The target is a nucleotidyltransferase family protein from Nitrospirota.

Target sequence: MKAMILAAGYGTRLRPLTNDLPKPLLPVGPRPLIYYNLLLLKKYGITDVFINVHYLADKIIKEVGNGLRLGMNITYSEEPQILGTGGGIKQIQTAIARGTFLVVNADILIDLNLDKLVEFHHRKKAAATLVLRDDPEVDRFGAIEVDPKDQIRNILGKTSWSGEKSRRMMFTGVHVMEPHVMDYVPPRTFYSITDAYVEMLRQNEKLFGYVTRGYWNDIGELDRYKKADRDLKQGKIRLSYIRSETAV

Starting minibinder sequence: DVFRQFLRHIQANAGGRALADDLRGHAEKHRDELRALPPDQLAWAVRAAKKHLPPADFREFFRTLFP

Predicted complex (target, then binder):
């Protein structure tokens, strides 16, 4: 299985910390943010990884390298213009979309069982599976409505649903996709993957929500960054893919 | 740019007669610019129109774009 880390963002909300350092390299606890997602993927044997880059791309490439030190194979997609979440994946679809693949936003810190996620995705015969949380901040990070069978019925209120009762869930930034999701994304233009999902719902594609209770944080604002950094340094956050003596 | 305007018509409309009128009007107004798109974007636009429009409306759109 291949994975993509979406790392093309500017990190504007974390300025001045990101003036000369791209957000994926921002130290959170003892290591740069991007290494948490790389170590999560490695724990589950997902070692063929693509990273899209734009803002300070050379710094990301220099720091992370080709992944050999991690026992991984890391390929970069350099974007002269930012393409959005959908456009970034579409740009490399011939390399990544050859079977089921995983997508992770670079700006999250998350712990979950990726084997159970992939098993769920295949069992549901999903076109895509979004990792969701029951979280009081659902309105801040975007509401996904799921029915009692975990099927996604509404995304950000952009589709209509009048059937069974739904639960409002928060999207975490982790996706499992089938290759044909890329048919909903136009080539070589800025496009949100969320807009592709909305169109897929309109076309009666089967999208599912995988609900997790594991640790999650969006390292997108200074207060969230400072709290995560402090909690990791103080040992208040335990991530199943991190050993206390590991210095990666 | 005419490709992004095309995408916004798709995104704004759930389908039906309104979308058919919008896409045909867009093709009528911007035929030369749409036909000058990079081949992959033009092909994607045609496939998207076929997916979203009833067959008769797609034929009208296609004929307007390629008379």
């Amino acid at each position: 299985m291949k994975a993509m880390i979406l790392a093309a963002g500017y990190g504007t909300r974390l300025r001045p910390l990101t003036n000369d350092l791209p957000k994926p390299l921002l130290p959170v606890g003892p290591r740069p943010l991007i290494y948490y997602n790389l170590l999560l993927l490695k724990k589950y044997g997902i070692t063929d990884v693509f990273i899209n880059v734009h803002y300070l791309a050379d710094k990301i490439i220099k720091e992370v390298g080709n992944g050999l030190r991690l026992g991984m194979n890391i390929t970069y997609s350099e974007e002269p213009q930012i393409l959005g979440t959908g456009g970034g994946i579409k740009q490399i679809q011939t390399a990544i979309a050859r079977g089921t693949f995983l997508v992770v936003n670079a700006d999250i810190l998350i712990d979950l069982n990726l084997d159970k996620l992939v098993e769920f995705h295949h069992r549901k015969k999903a076109a895509a599976t979004l990792v969701l949380r029951d979280d009081p901040e659902v309105d801040r990070f975007g509401a996904i409505e799921v029915d009692p069978k975990d099927q996604i019925r509404n995304i950000l209120g952009k589709t209509s649903w009048s059937g069974e009762k739904s639960r409002r869930m928060m999207f975490t930034g982790v996706h499992v996709m089938e290759p044909h999701v890329m048919d909903y994304v136009p080539p070589r233009t800025f496009y949100s993957i969320t807009d592709a999902y909305v169109e897929m719902l309109r076309q009666n594609e089967k999208l599912f929500g995988y609900v997790t209770r594991g640790y999650w944080n969006d390292i997108g604002e200074l207060d969230r960054y400072k709290k995560a950094d402090r909690d990791l340094k103080q040992g208040k956050i335990r991530l199943s893919y991190i050993r206390s003596e590991t210095a990666v | 740019d005419v490709f992004r305007q095309f995408l916004r018509h798709i995104q704004a409309n759930a389908g039906g007669r309104a979308l058919a009128d919008d896409l045909r009007g867009h093709a009528e107004k911007h035929r030369d610019e749409l036909r000058a798109l990079p081949p992959d974007q033009l092909a994607w636009a045609v496939r998207a129109a076929k997916k979203h429009l009833p067959p008769a409306d797609f034929r009208e759109f296609f004929r307007t774009l390629f008379p």

Every structure and every effect on binding described here was computed from a prediction of the interface, and none was measured.

The first candidate carried Q41D, in the binder's third helix, and was expected to come out behind the starting design if tested. Gln41 had hydrogen-bonded to the backbone of the target's loop residues Pro187 and Arg188 while resting against Arg188. With aspartate there, the binder could not be placed reliably. Aspartate is shorter and cannot donate a hydrogen bond, so it probably could not hold that backbone as the amide had. The starting design remained the template.

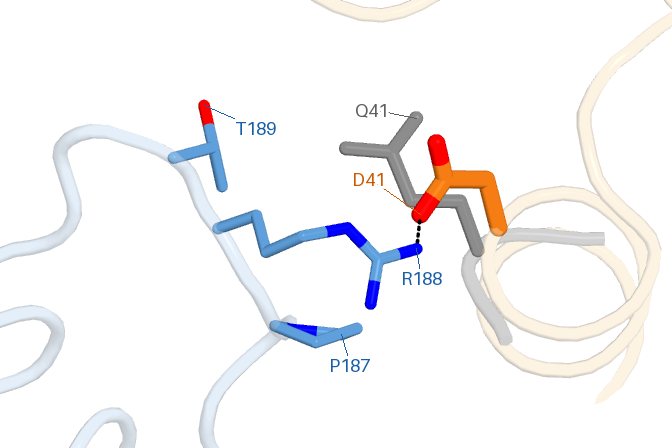
Q41D beside target Pro187, Arg188 and Thr189, with the old side chain in gray, the new one in orange and the target's residues in blue. Each close-up shows one of several predicted models, with close polar atoms joined by dashes; the text follows the consensus of the predictions, so the two can differ.

R4L, in the first helix, was a probable wash for predicted binding. Binder Arg4 had only grazed the target's Thr189 and Phe190, and leucine grazed Thr189 alone. Binder Gln41 also lost its hydrogen bond to the backbone of target Arg188, at no evident cost. The positive charge at position 4 seemed dispensable, but leucine offered no advantage and was not kept.

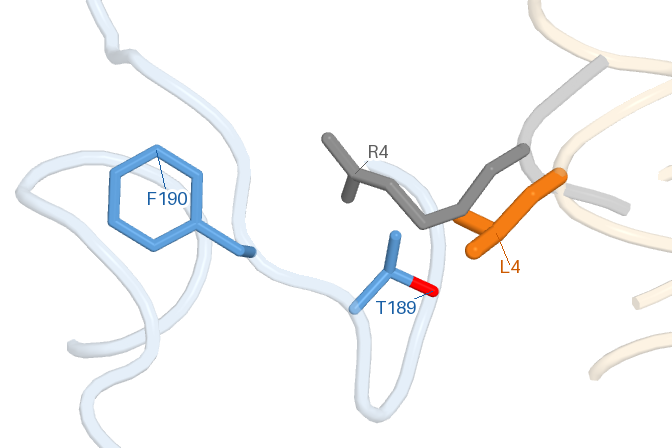
R4L with target Thr189 and Phe190.

The binder with F3L was predicted to hold the target less avidly than the template. Phe3, in its first helix, had lain against Pro186 and Thr189 of the target loop, and the leucine candidate had no dependable binding mode. Aromatic rings stack well on proline, and this template may have had too little support elsewhere to tolerate a smaller side chain.

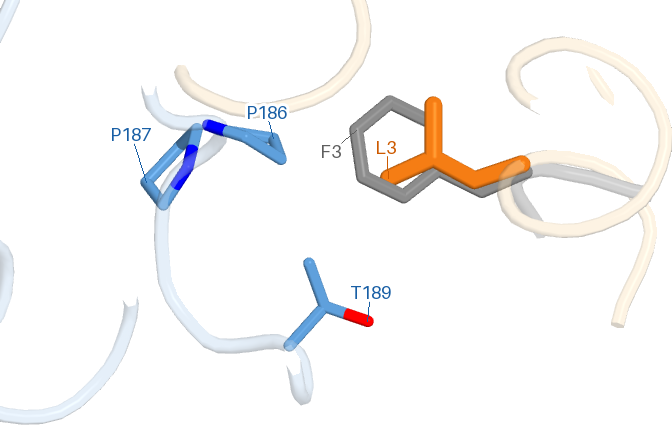
F3L laid onto the template's pose, with target Pro186, Pro187 and Thr189.

When F3I was modeled, the complex was destabilized. Again no convincing placement emerged, so there were no new contacts to inspect. Isoleucine is hydrophobic but branches close to the backbone, which suggested that covering target Pro186 depended on shape and reach as well as greasiness. The binder kept Phe3.

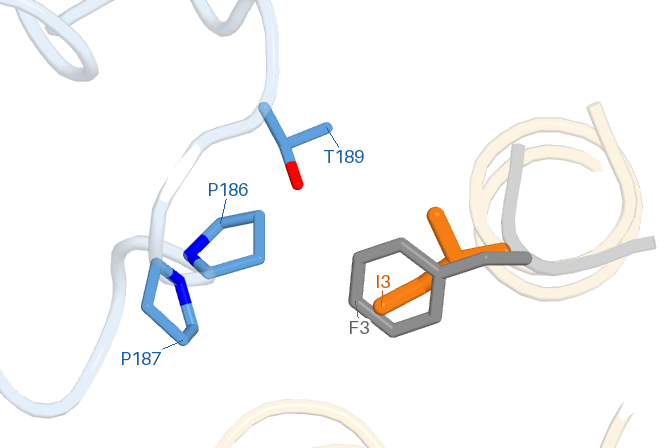
F3I near target Pro186, Pro187 and Thr189.

The D40E substitution, in the third helix, was neutral for predicted affinity. Binder Asp40 had sat against target Pro187 and formed a salt bridge with target Arg188. Glutamate preserved both interactions and added some packing against the arginine. Either acid could apparently reach that flexible partner, and the template retained aspartate.

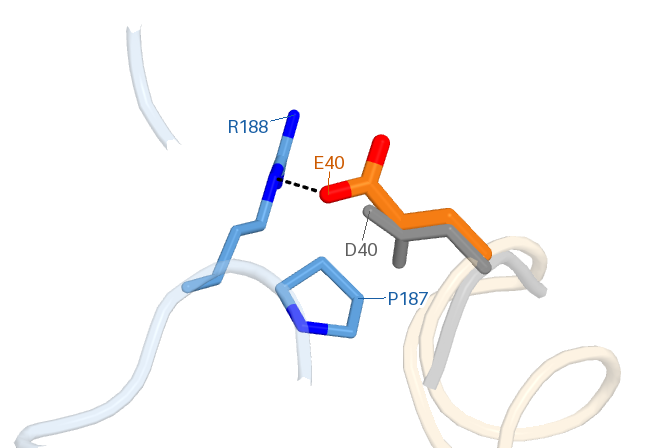
D40E alongside target Pro187 and Arg188.

The candidate with L7I, in the first helix, was expected to outperform the template in a test. Binder Leu7 had contacted only Pro186 on the target, whereas isoleucine reached both Pro186 and Tyr191. Farther away, binder His52 gained a hydrogen bond to target Gln203. The two side chains are the same size, so the different branching probably fitted this nonpolar patch more closely. Ile7 became part of the template.

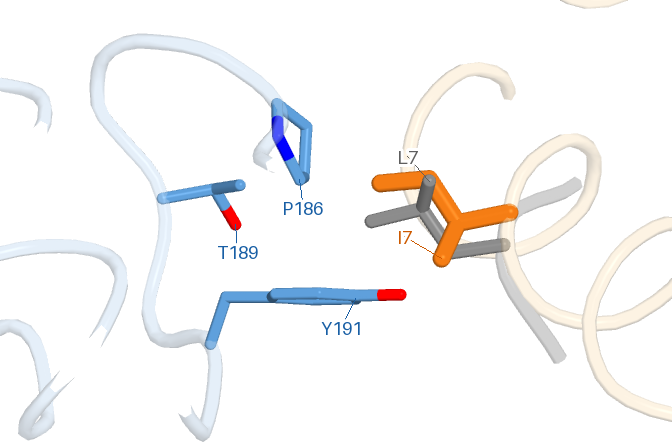
L7I with target Pro186, Thr189 and Tyr191.

For H52N, in the third helix, the prediction was a probable draw. Binder His52 had hydrogen-bonded to Glu199 and Gln203 in a helical part of the target and leaned on Glu199. Asparagine kept the bonds but gave up the packing, and binder Gln11 lost a backbone hydrogen bond with target Arg202. A small polar group seemed able to do much of the histidine's work, and the template was unchanged.

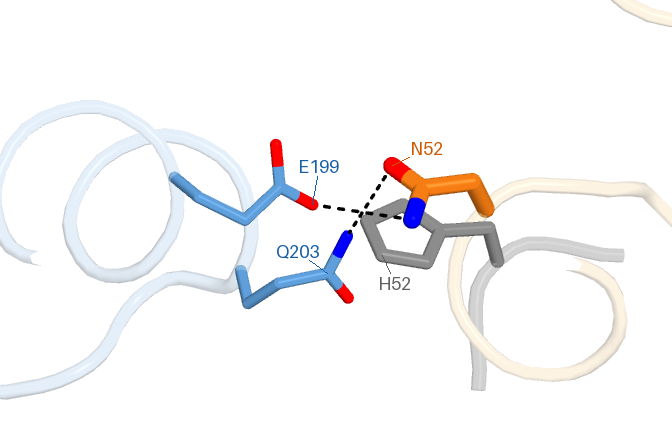
H52N with target Glu199 and Gln203.

With F3I, now alongside Ile7, the binder was expected to bind less tightly than the template. Its Phe3 still rested on target Pro186, and replacing the ring again left the binder's position uncertain. The added packing at position 7 evidently did not make up for isoleucine one helical turn away, and the substitution was dropped.

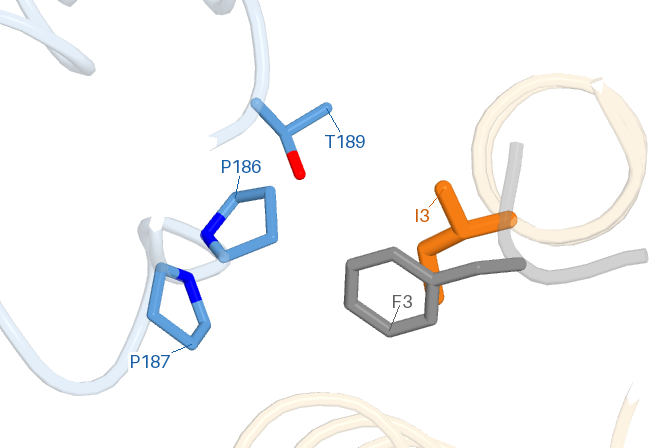
F3I beside target Pro186, Pro187 and Thr189.

Modeling R4K gave a strongly destabilized complex. Binder Arg4 had made only glancing contact with target Thr189 and Phe190, yet the lysine candidate yielded no trustworthy arrangement of the two chains. The contacts did not explain this, especially as lysine preserves the charge and leucine had been tolerated earlier. Arg4 stayed.

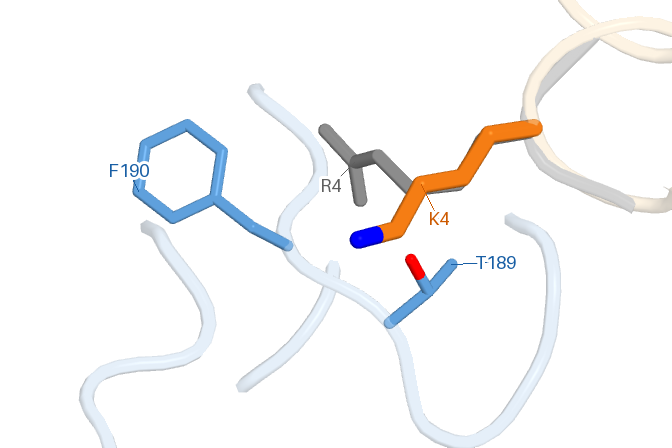
R4K laid onto the template's pose, with target Thr189 and Phe190.

The A48M substitution, in the third helix, greatly enhanced predicted affinity. Binder Ala48 had made no consistent contact with the target, and methionine itself only brushed target Asp183. One turn away, however, binder Trp44 gained packing against target Tyr184, while binder His52 stopped leaning on target Glu199. The long, flexible side chain may have filled space beside the tryptophan and helped seat it, although these modest changes only partly accounted for so large a gain. Met48 was carried forward with Ile7.

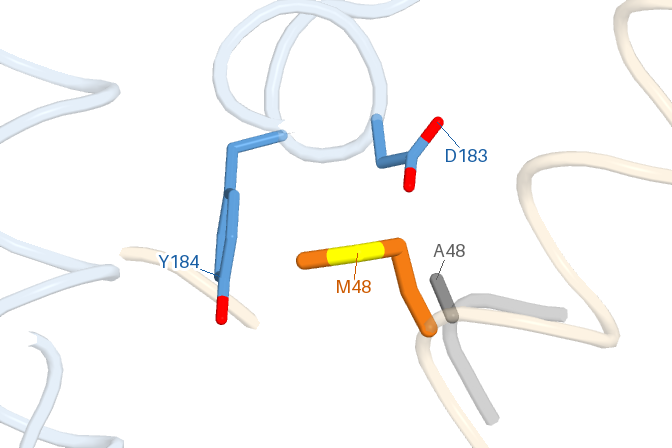
A48M near target Asp183 and Tyr184.

If tested, N13H was expected to finish level with the new template. Asn13, in a binder loop, had rested against target Arg202, and histidine made only marginal contact with it. Since loosening that interaction made little difference, it was probably peripheral to the interface. The substitution was not adopted.

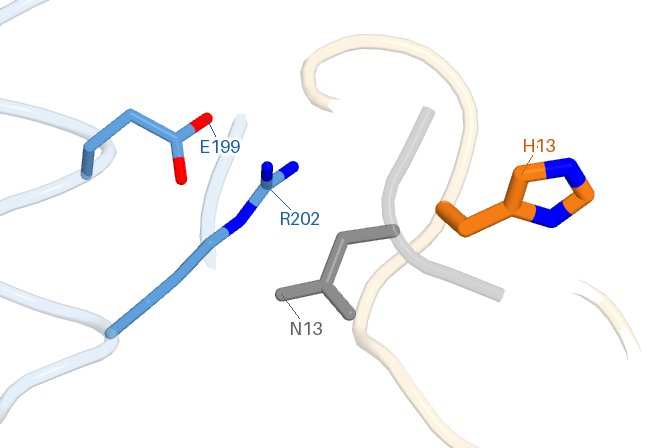
N13H with target Glu199 and Arg202.

H52R was a probable improvement in computed binding. Arginine traded the histidine's hydrogen bonds to target Glu199 and Gln203 for a salt bridge and packing with Glu199, despite coming close to the positive charge of target Arg202. Along the third helix, binder Gln41 now packed against target Pro187, binder Met48 reached target Glu199, and binder Lys51 gained a backbone hydrogen bond with target Gln203. The binder's Asn13 and Pro38 let go of the target's Arg202 and Arg188, respectively. The charge pair and the new contacts along the helix likely outweighed those losses and any repulsion. Arg52 joined the template.

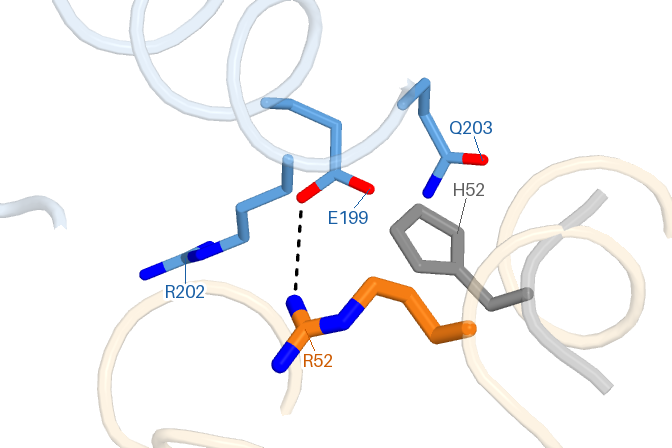
H52R among target Glu199, Arg202 and Gln203.

The binder bearing R52W was predicted to bind less avidly than this template. Tryptophan spread across target Glu199, Arg202 and Gln203 but could not form the salt bridge, and the contacts just gained by binder Gln41, Met48 and Lys51 disappeared. In exchange, binder Arg4 bonded to the backbone of target Phe190, binder Gln11 recovered its backbone bond with target Arg202, and binder Pro38 returned to target Arg188. Broader contact apparently could not replace a complementary charge, so arginine was retained.

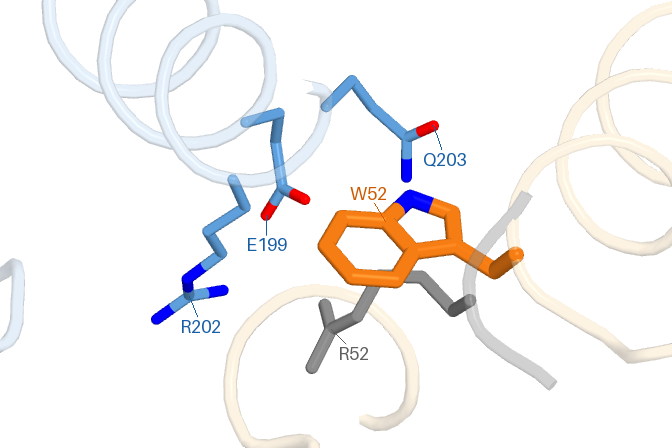
R52W with target Glu199, Arg202 and Gln203.

When F3A was modeled, the complex became less stable. Alanine made no lasting contact where the ring had covered target Pro186, and binder Trp44 lost its hydrogen bond to the backbone of target Val185. A methyl group was presumably too small to support the loop from this side, and the template kept its phenylalanine.

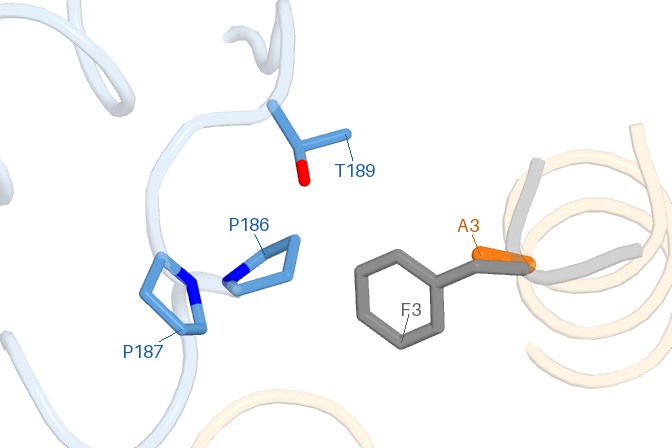
F3A near target Pro186, Pro187 and Thr189.

The W44L substitution sharply reduced predicted affinity. From the binder's third helix, Trp44 had hydrogen-bonded to the backbone of target Asp183 and Val185 and lain along Tyr184, Val185, Pro186 and Pro187. With leucine, no well-defined complex was obtained. Leucine has neither the broad face of the indole nor its hydrogen-bond donor, and this candidate could not tell which loss mattered more. Trp44, apparently a central anchor, was kept.

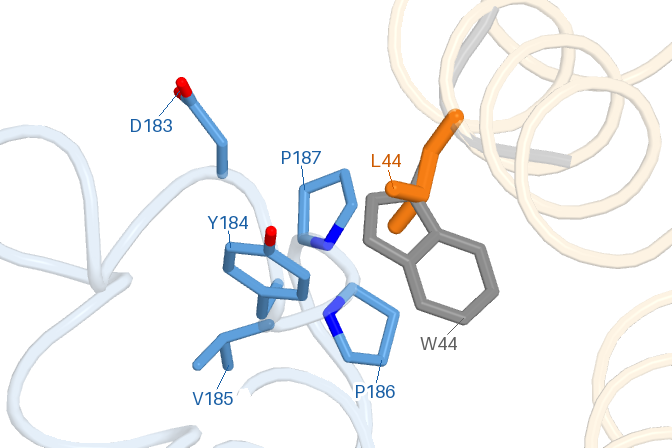
W44L laid onto the template's pose, with target Asp183, Tyr184, Val185, Pro186 and Pro187.

In a test, R52E was expected to fall far behind the template. The salt bridge to target Glu199 gave way to two neighboring negative charges, and binder Gln41 lost its packing against target Pro187. A hydrogen bond from binder Arg4 to target Thr189 and renewed contact between binder Asn13 and target Arg202 did not compensate. Turning attraction into repulsion was the likely reason glutamate fared worse than uncharged tryptophan had. The template stood.

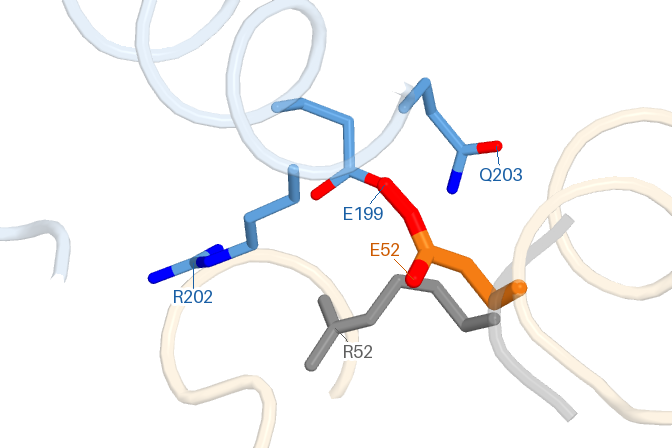
R52E beside target Glu199, Arg202 and Gln203.

F3L, this time in the template containing Ile7, Met48 and Arg52, was a probable wash in the prediction. Phenylalanine had packed against target Pro186, whereas leucine only skimmed Pro186 and Thr189. Binder Ile7 lost contact with that proline and binder Trp44 lost its bond to the backbone of target Val185, while binder Gln41 gained a hydrogen bond to target Thr189. The same substitution had hurt the starting design, so the improved interface may have become less dependent on the ring. Leucine was not carried forward.

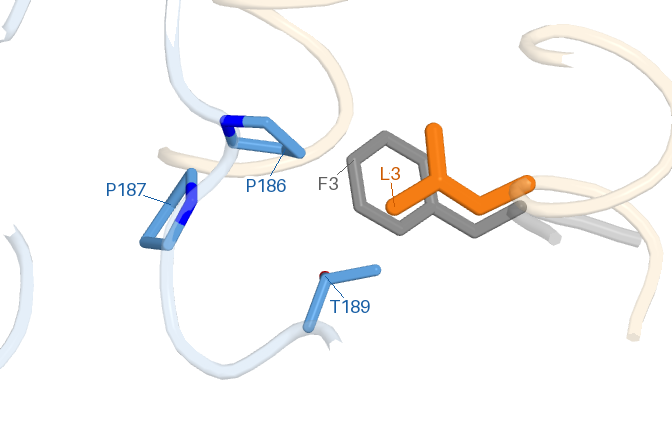
F3L with target Pro186, Pro187 and Thr189.

The best design overall combined L7I, A48M and H52R. Its predicted binding was far better than that of the starting design, and its interface was modeled with confidence.

Final sequence: DVFRQFIRHIQANAGGRALADDLRGHAEKHRDELRALPPDQLAWAVRMAKKRLPPADFREFFRTLFP

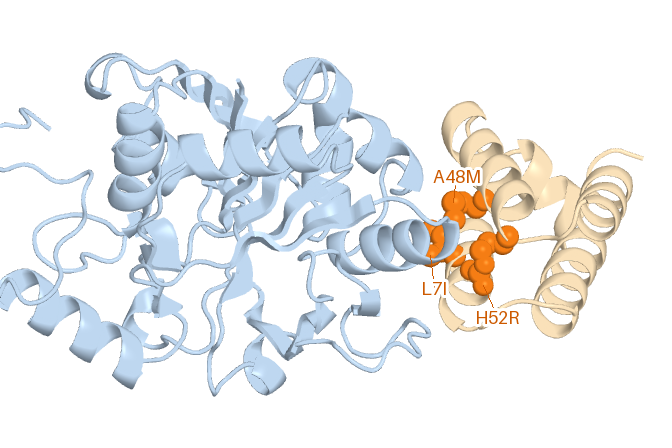
The whole final complex, with the target in pale blue, the binder in pale orange and the side chains that differ from the start as orange spheres.

Taken together, the predictions favored a binder that gripped the target's loop around Pro186 and Pro187 while pairing a charge with the target's helical Glu199. On the loop side, they favored tryptophan at binder position 44 for broad packing and backbone hydrogen bonds, glutamine at 41 to bond to the backbone, and either acid at 40 to meet target Arg188. From the first helix, Phe3 and Ile7 covered target Pro186, with the isoleucine extending to target Tyr191. On the helical side, the preference was for methionine at 48 and arginine at 52, both against target Glu199. Binder Gln11 bonded to target Asp195 and binder Lys51 lay against target Tyr184 and Gln203, though neither position was varied.

The predictions argued most strongly against leucine at binder position 44, a negative charge at 52 and, for no clear structural reason, lysine at 4. They also disfavored aspartate at 41, tryptophan at 52, and alanine or isoleucine at 3, where leucine was tolerated only after the rest of the modeled interface had improved.